The target was glutaredoxin from Rhodobacterales.

Target sequence: MRKIFSQKNLHPNISKQVLEYHKEVINEVEEAIEENQIVIVGMRWNDAVWQAKRNFRKAGKKFKYLEYGSYTNGWRKRLALKMWSGWPTFPMIFIDQKLIGGNSDLRKLLKSDKL

Starting minibinder sequence: SPEVEKLINELYEDAEEMASLLSPEKGKKLLKELLQMISDVKEEVEEIDDEEDKEQEIHKVGKQMIATHLDYKNN

The predicted pose of the binder on its target:
């Protein structure tokens, strides 16, 4: 099983850079998660993101959508989000303050009615 | 609809940005092509009743714009 590298093992010379990398983006997502049962973090023109939003709408579920760029911009903010969450793709879907994964994981939850 | 209008505005924003990332000559040609794609989808969605179907057609154009930008960038 792959371990996640702990922030306590960051050398002092680079710990501030790592921990502050786009912290404003991370703070925005954390606030959304605290205020909303369902949060989708995504980007423009991404099929899985569009489908995730559609899947919640069809299930009658209210959600907060946060968008960080498109193909031509925002890739550093999206990198920071991947580094923070450990999830390598978009969308990142949060339900009840827990990262449940992407759209394929959402479809499984909706099919089982565990939402 | 507010969501359709928002998506159309986002197409315009992204078209301008994609064109700006290329040389002036390529950017001008690209922008002309992208604006035509946006004009076409605006007309198409007028004939569509379902709001989600409108959104899907606009989403397809967003993806097509990305592919077109990449073609210009690589030539």
């Amino acid at each position: 099983m792959r371990k996640i590298f702990s922030q306590k093992n960051l050398h002092p010379n680079i710990s501030k850079q790592v921990l502050e990398y786009h912290k404003e983006v991370i703070n925005e997502v954390e606030e959304a998660i605290e205020e909303n049962q369902i949060v989708i973090v995504g980007m423009r023109w991404n099929d899985a993101v569009w489908q995730a939003k559609r899947n919640f709408r069809k299930a009658g579920k209210k959600f907060k959508y946060l968008e960080y760029g498109s193909y031509t911009n925002g890739w550093r903010k999206r990198l920071a989000l991947k580094m923070w969450s450990g999830w390598p793709t978009f969308p990142m879907i949060f339900i009840d303050q827990k990262l449940i994964g992407g759209n394929s994981d959402l479809r499984k939850l909706l099919k089982s009615d565990k939402l | 609809s507010p969501e359709v209008e928002k998506l159309i505005n986002e197409l315009y924003e992204d078209a301008e940005e994609m064109a700006s990332l290329l040389s002036p000559e390529k950017g001008k040609k690209l922008l002309k092509e992208l604006l035509q794609m946006i004009s076409d989808v605006k007309e198409e969605v007028e004939e569509i009743d379902d709001e989600e179907d409108k959104e899907q057609e606009i989403h397809k154009v967003g993806k097509q714009m990305i592919a077109t930008h990449l073609d210009y960038k690589n030539n």

All structures and changes in binding described here were computed predictions, not measurements.

## Step 1: Met18Lys

Met18, on helix 1 of the binder, rested against target Thr72 and was swapped for lysine. The variant ranked far worse than the starting design, which remained the running best. Lys18 still lay against Thr72, so the contacts alone did not explain the drop. Placing a charge where a nonpolar side chain had been may have been costly.

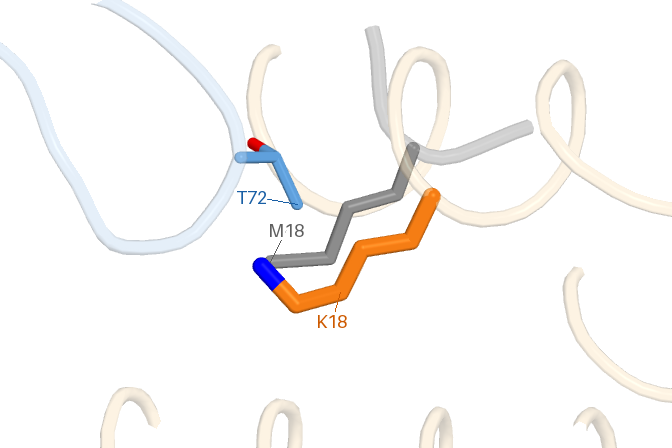
Met18Lys beside target Thr72, with the old side chain in gray, the new one in orange and target residues in blue. Each close-up shows one of several predicted models, with close polar atoms joined by dashes; the description keeps to bonds found in a majority of the models.

## Step 2: Glu13Asp, Asp14Thr and Glu17Gln

These swaps all fell on binder helix 1. Glu13 and Asp14 formed salt bridges with target Arg44, Asp14 also hydrogen-bonded to target Trp45, and Glu17 lay against target Thr72 and Asn73, hydrogen-bonding to the latter. Together the swaps were predicted to destabilize the complex greatly, and they were dropped.

Thr14 kept the bond to Trp45 and Gln17 bonded to Thr72 and Asn73, but neither Asp13 nor Thr14 paired with Arg44. Binder His59 also lost its hydrogen bond to target Asp47, and binder Ile66 its contact with Trp45. Weaker charge pairing was a plausible cause, though no single swap could be blamed.

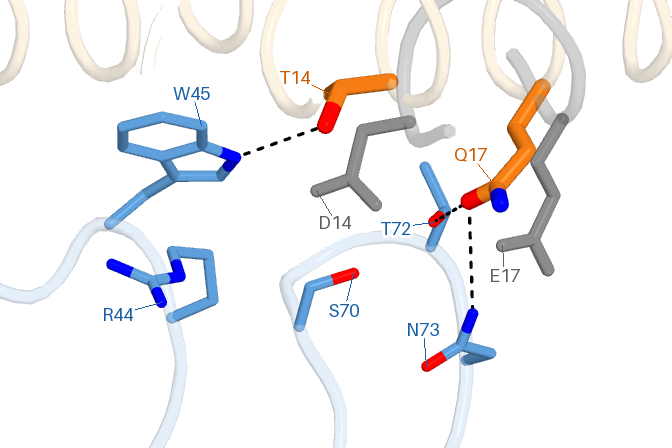
Glu17Gln and Asp14Thr with target Arg44, Trp45, Ser70, Thr72 and Asn73.

## Step 3: Glu10Met, Leu21Tyr and Gln56Asn

On binder helix 1, Glu10 touched target Arg44 and Trp45, forming a salt bridge with Arg44 near the target's like-charged Glu67, while Leu21 touched target Thr72. Gln56, on helix 3, leaned on target Trp50. The triple variant ranked about level with the running best and was not kept.

Met10 and Asn56 preserved the packing, and Tyr21 hydrogen-bonded to the Thr72 backbone. Methionine removed both an attraction and a repulsion, which may have cancelled out.

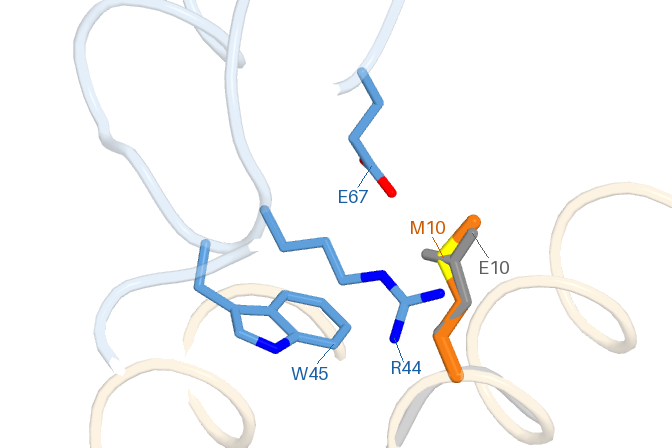
Glu10Met with target Arg44, Trp45 and Glu67.

## Step 4: Lys63Arg

Lys63, on binder helix 3, lay against target Asp47 and formed a salt bridge with it. With arginine there, the design ranked better and became the running best. Arg63 made the same contacts, while binder His59 lost those with target Asn46 and Asp47. The contacts offered no clear explanation, although arginine's broad, flat charged group may have fitted this surface better.

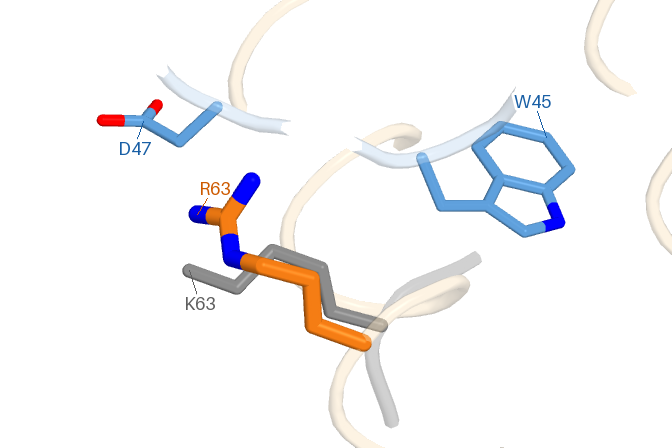
Lys63Arg with target Trp45 and Asp47.

## Step 5: Asp14Glu

This swap lengthened binder Asp14, which paired with target Arg44 and hydrogen-bonded to target Trp45. A large destabilization was predicted, so aspartate stayed.

Glu14 hydrogen-bonded to target Trp45, Ser70 and Thr72 but gave up the salt bridge. Elsewhere, binder His69 gained contact with target Tyr71, while binder Leu7 and Glu17 lost Trp45 and Asn73, respectively. The extra methylene probably carried the charge away from Arg44, a loss that new hydrogen bonds did not offset.

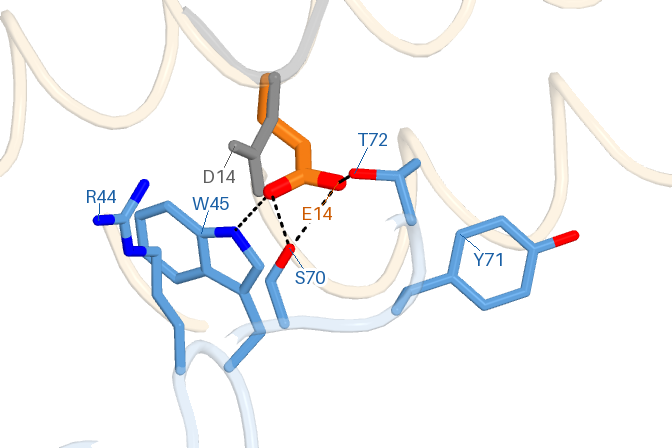
Asp14Glu with target Arg44, Trp45, Ser70, Tyr71 and Thr72.

## Step 6: Glu17Ser, Leu21Asn and Arg63Asn

Binder Glu17 hydrogen-bonded to target Thr72 and Asn73, Leu21 touched Thr72, and Arg63 paired with target Asp47. Replacing all three with small polar residues ranked far worse, leaving the running best unchanged.

Ser17 bonded only to Thr72, which Asn21 merely grazed. Asn63 hydrogen-bonded to Asp47 and the backbone of target Trp45 but could not form a salt bridge. Reduced packing probably contributed, though the swaps' effects could not be separated.

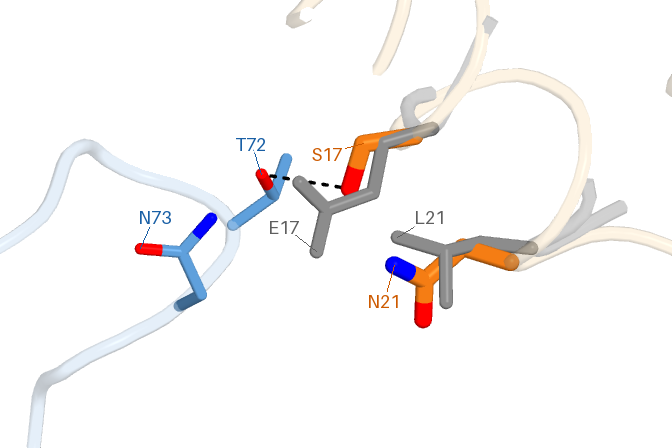
Glu17Ser and Leu21Asn with target Thr72 and Asn73.

## Step 7: Ile66Leu

Ile66, on binder helix 3, sat against the target's aromatic Trp45 and Tyr71. Its isomer leucine ranked worse and was discarded. Leu66 kept Tyr71 but lost Trp45, suggesting that the branching of the side chain mattered as well as its nonpolar character.

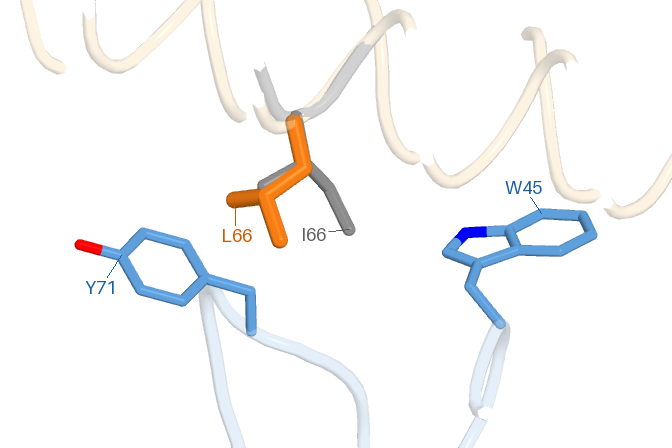
Ile66Leu with target Trp45 and Tyr71.

## Step 8: Glu52Lys

Glu52, on binder helix 3, formed salt bridges with target Arg54 and Arg57 in the running best. Reversing its charge was predicted to destabilize the complex severely, and the swap was rejected. Lys52 left both arginines and only brushed target Trp50, as expected if this positive patch favored an acidic partner.

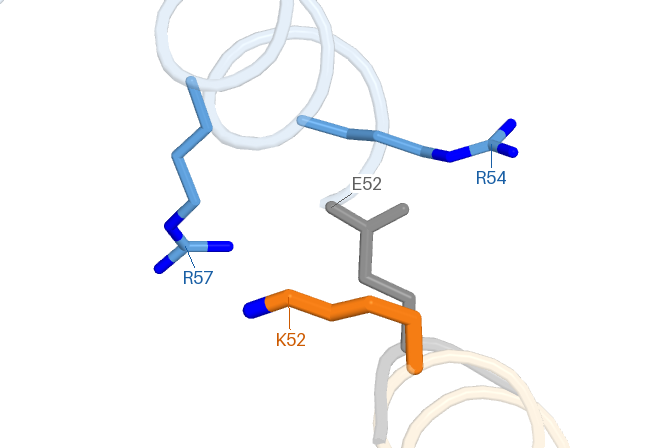
Glu52Lys with target Arg54 and Arg57.

## Step 9: Leu21Tyr, Glu52Ser and Gly62Asn

Binder Leu21 touched target Thr72, Glu52 paired with target Arg54 and Arg57, and Gly62, on helix 3, just reached target Trp45. The combination ranked far worse and was set aside. The binder could not be placed reliably, so its new contacts were unknown. Losing the acid at position 52 and crowding Trp45 from position 62 were both possible causes.

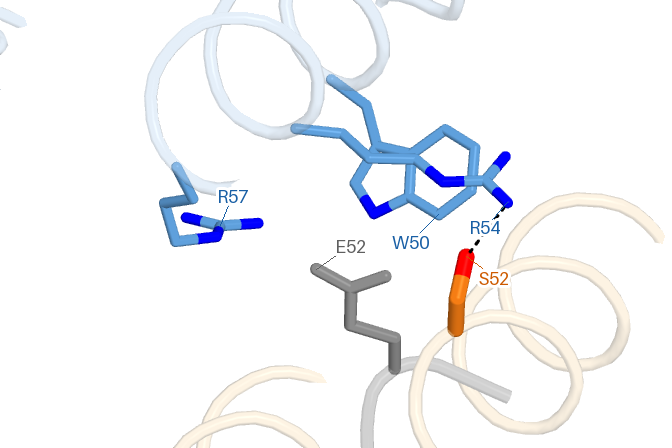
Glu52Ser with target Trp50, Arg54 and Arg57.

## Step 10: His59Gln

His59, on binder helix 3, lay against target Trp45 and Trp50. Glutamine was predicted to stabilize the complex, and it joined Arg63 in the running best. Gln59 touched the same tryptophans, leaving the gain unexplained by contacts. Its more flexible side chain may have settled against them more easily than a rigid ring.

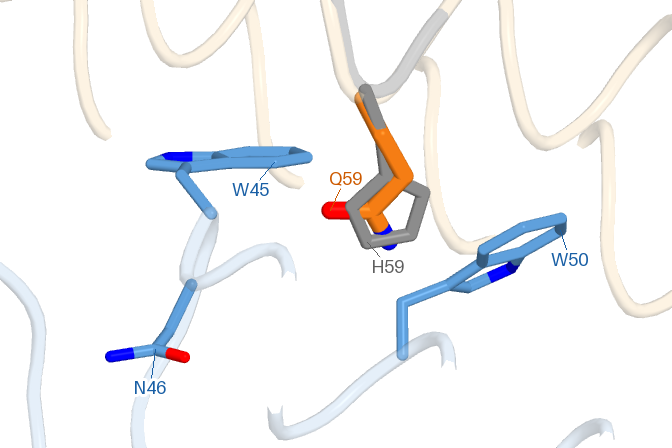
His59Gln with target Trp45, Asn46 and Trp50.

## Step 11: Gln59Asn

Binder Gln59, which spanned target Trp45 and Trp50, was shortened by a methylene. The design ranked worse, and glutamine was retained. Asn59 touched only Trp45. Since the amide group was unchanged, insufficient reach toward Trp50 was the likely cause.

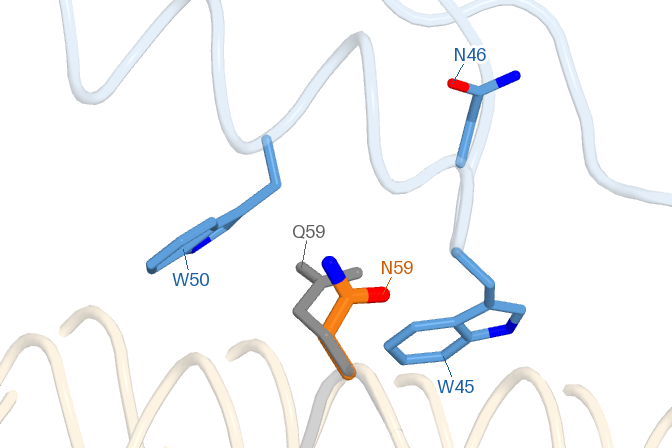
Gln59Asn with target Trp45, Asn46 and Trp50.

## Step 12: Leu7Tyr, Leu11Phe and Asp14Phe

All three binder residues faced target Trp45 from helix 1: Leu7 grazed it, Leu11 rested on it, and Asp14 hydrogen-bonded to it while pairing with target Arg44. The aromatic replacements ranked far worse and were not carried forward. No dependable model of the complex emerged. The rings may have overcrowded Trp45, and Phe14 could not have kept the salt bridge.

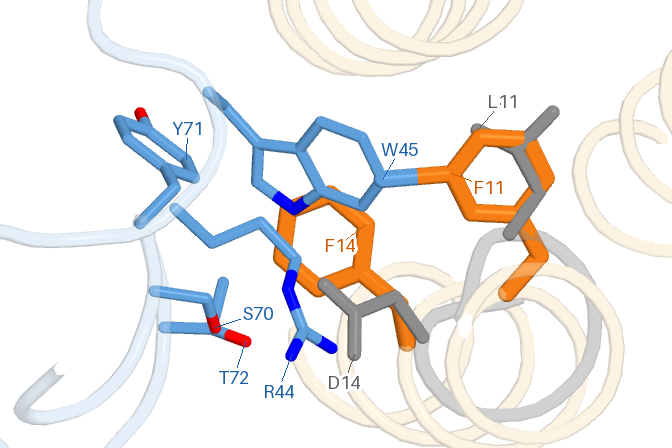
Asp14Phe and Leu11Phe with target Arg44, Trp45, Ser70, Tyr71 and Thr72.

## Step 13: Glu10Asp

Binder Glu10 touched target Trp45 and paired with target Arg44, close to target Glu67. Shortening it left the predicted stability essentially unchanged, and the running best stood. Asp10 reproduced those contacts, including the nearby like charge, although binder Arg63 lost its salt bridge with target Asp47. Either acid seemed able to serve here.

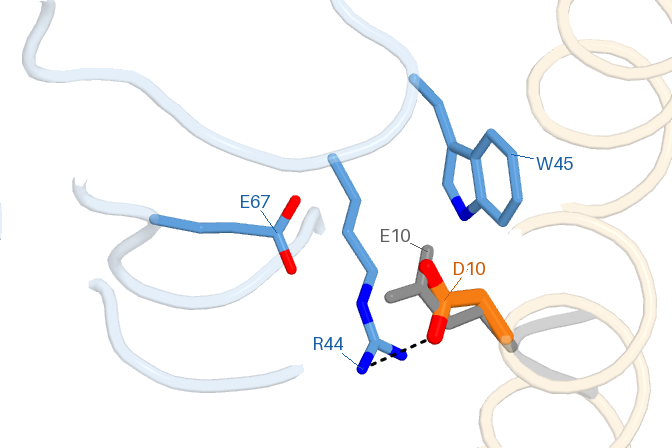
Glu10Asp with target Arg44, Trp45 and Glu67.

## Step 14: Gln56Leu

Binder Gln56, resting on target Trp50, was exchanged for nonpolar leucine. The ranking hardly moved, so glutamine stayed. Leu56 lay against Trp50 just as glutamine and asparagine had, which suggested that this contact did not depend on polarity.

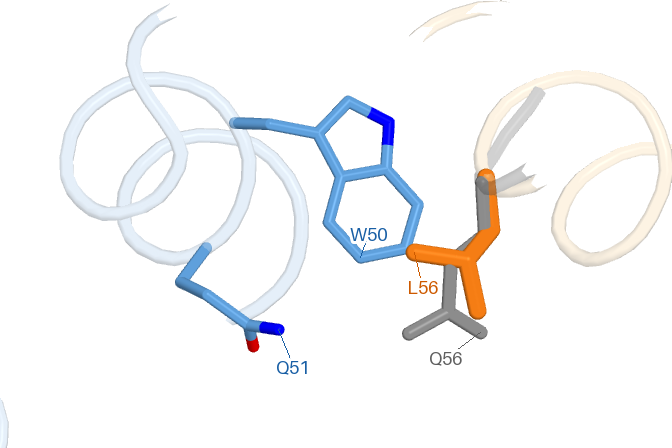
Gln56Leu with target Trp50 and Gln51.

## Step 15: Arg63Lys

Binder Arg63 now touched target Trp45 and Asp47 and formed a salt bridge with the latter. Restoring lysine was predicted to destabilize the complex, and arginine was kept. Lys63 held the salt bridge and the Trp45 contact but no longer packed against Asp47. Together with step 4, this suggested that arginine's shape contributed something beyond its charge.

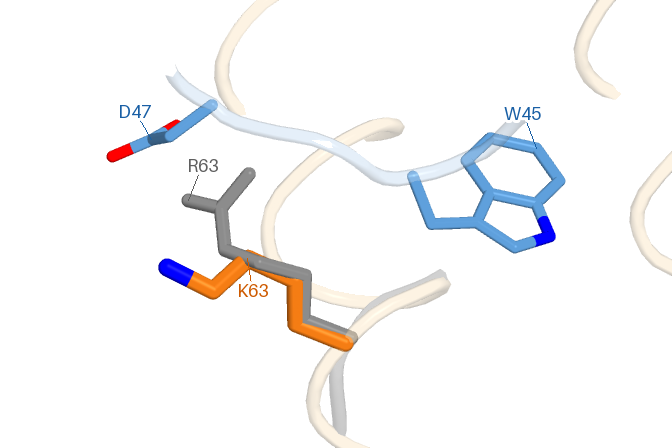
Arg63Lys with target Trp45 and Asp47.

## Step 16: Glu10Asp, Glu52Asp and Asn74Phe

Binder Glu10 paired with target Arg44, and Glu52 with target Arg54 and Arg57. Asn74, near the end of helix 3, made no lasting contact with the target. This variant ranked better and became the running best.

Both aspartates kept their predecessors' contacts, and Phe74 found no steady partner. Binder Glu3 gained a salt bridge with target Lys53, while binder Arg63 traded its salt bridge with Asp47 for a hydrogen bond to the Trp45 backbone. Glu10Asp alone had been neutral, so the gain probably involved at least one of the other swaps, perhaps through a small shift in the binder's seating.

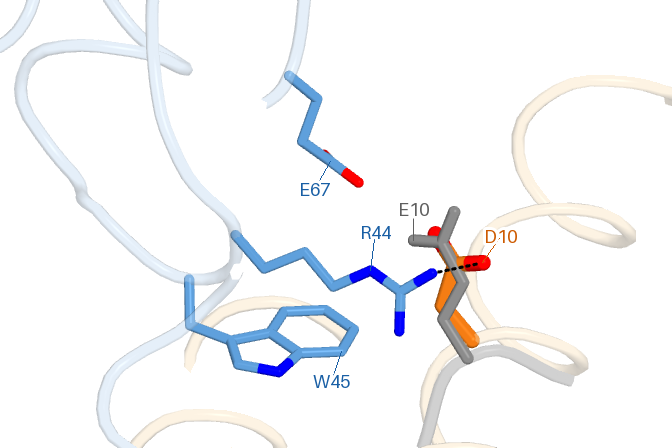
Glu10Asp with target Arg44, Trp45 and Glu67.

## The resulting design

The best design overall carried Glu10Asp, Glu52Asp, His59Gln, Lys63Arg and Asn74Phe. It ranked far better than the start, and its interface was predicted with confidence.

Final sequence: SPEVEKLINDLYEDAEEMASLLSPEKGKKLLKELLQMISDVKEEVEEIDDEDDKEQEIQKVGRQMIATHLDYKFN

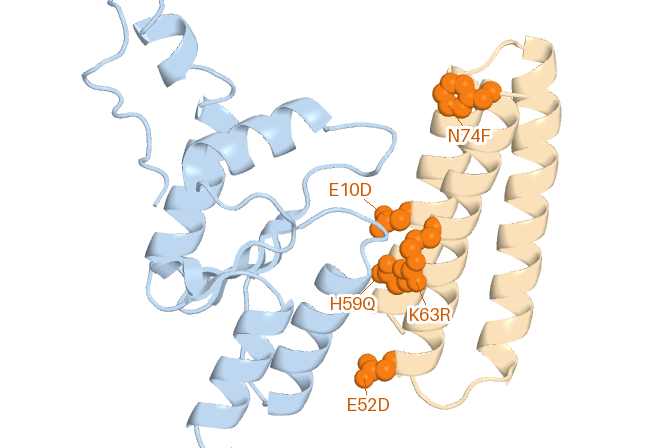
The final complex, with the target in pale blue, the binder in pale orange and side chains that differ from the start as orange spheres.

## What the predictions favored

The predictions favored binder acids facing the target's arginines: aspartate specifically at position 14 for Arg44, accompanied by Glu13, and either acid at position 52 for Arg54 and Arg57. Around target Trp45, they preferred binder Gln59, long enough to reach Trp50 as well, Ile66, which also met Tyr71, and arginine over lysine at position 63. Binder Leu11 remained against Trp45, and Glu17, Met18 and Leu21 covered the target's Thr72–Asn73 loop, although of these only Met18 was tested alone. Positions 10 and 56 appeared more tolerant.

The changes to avoid, according to the predictions, were lysine at position 18 or 52, asparagine at 59, leucine at 66, and aromatic residues at 7, 11 and 14 together. Every design that replaced Asp14 ranked far worse, even when it kept the charge and added hydrogen bonds, so this target seemed to select for side-chain length and shape as well as chemistry.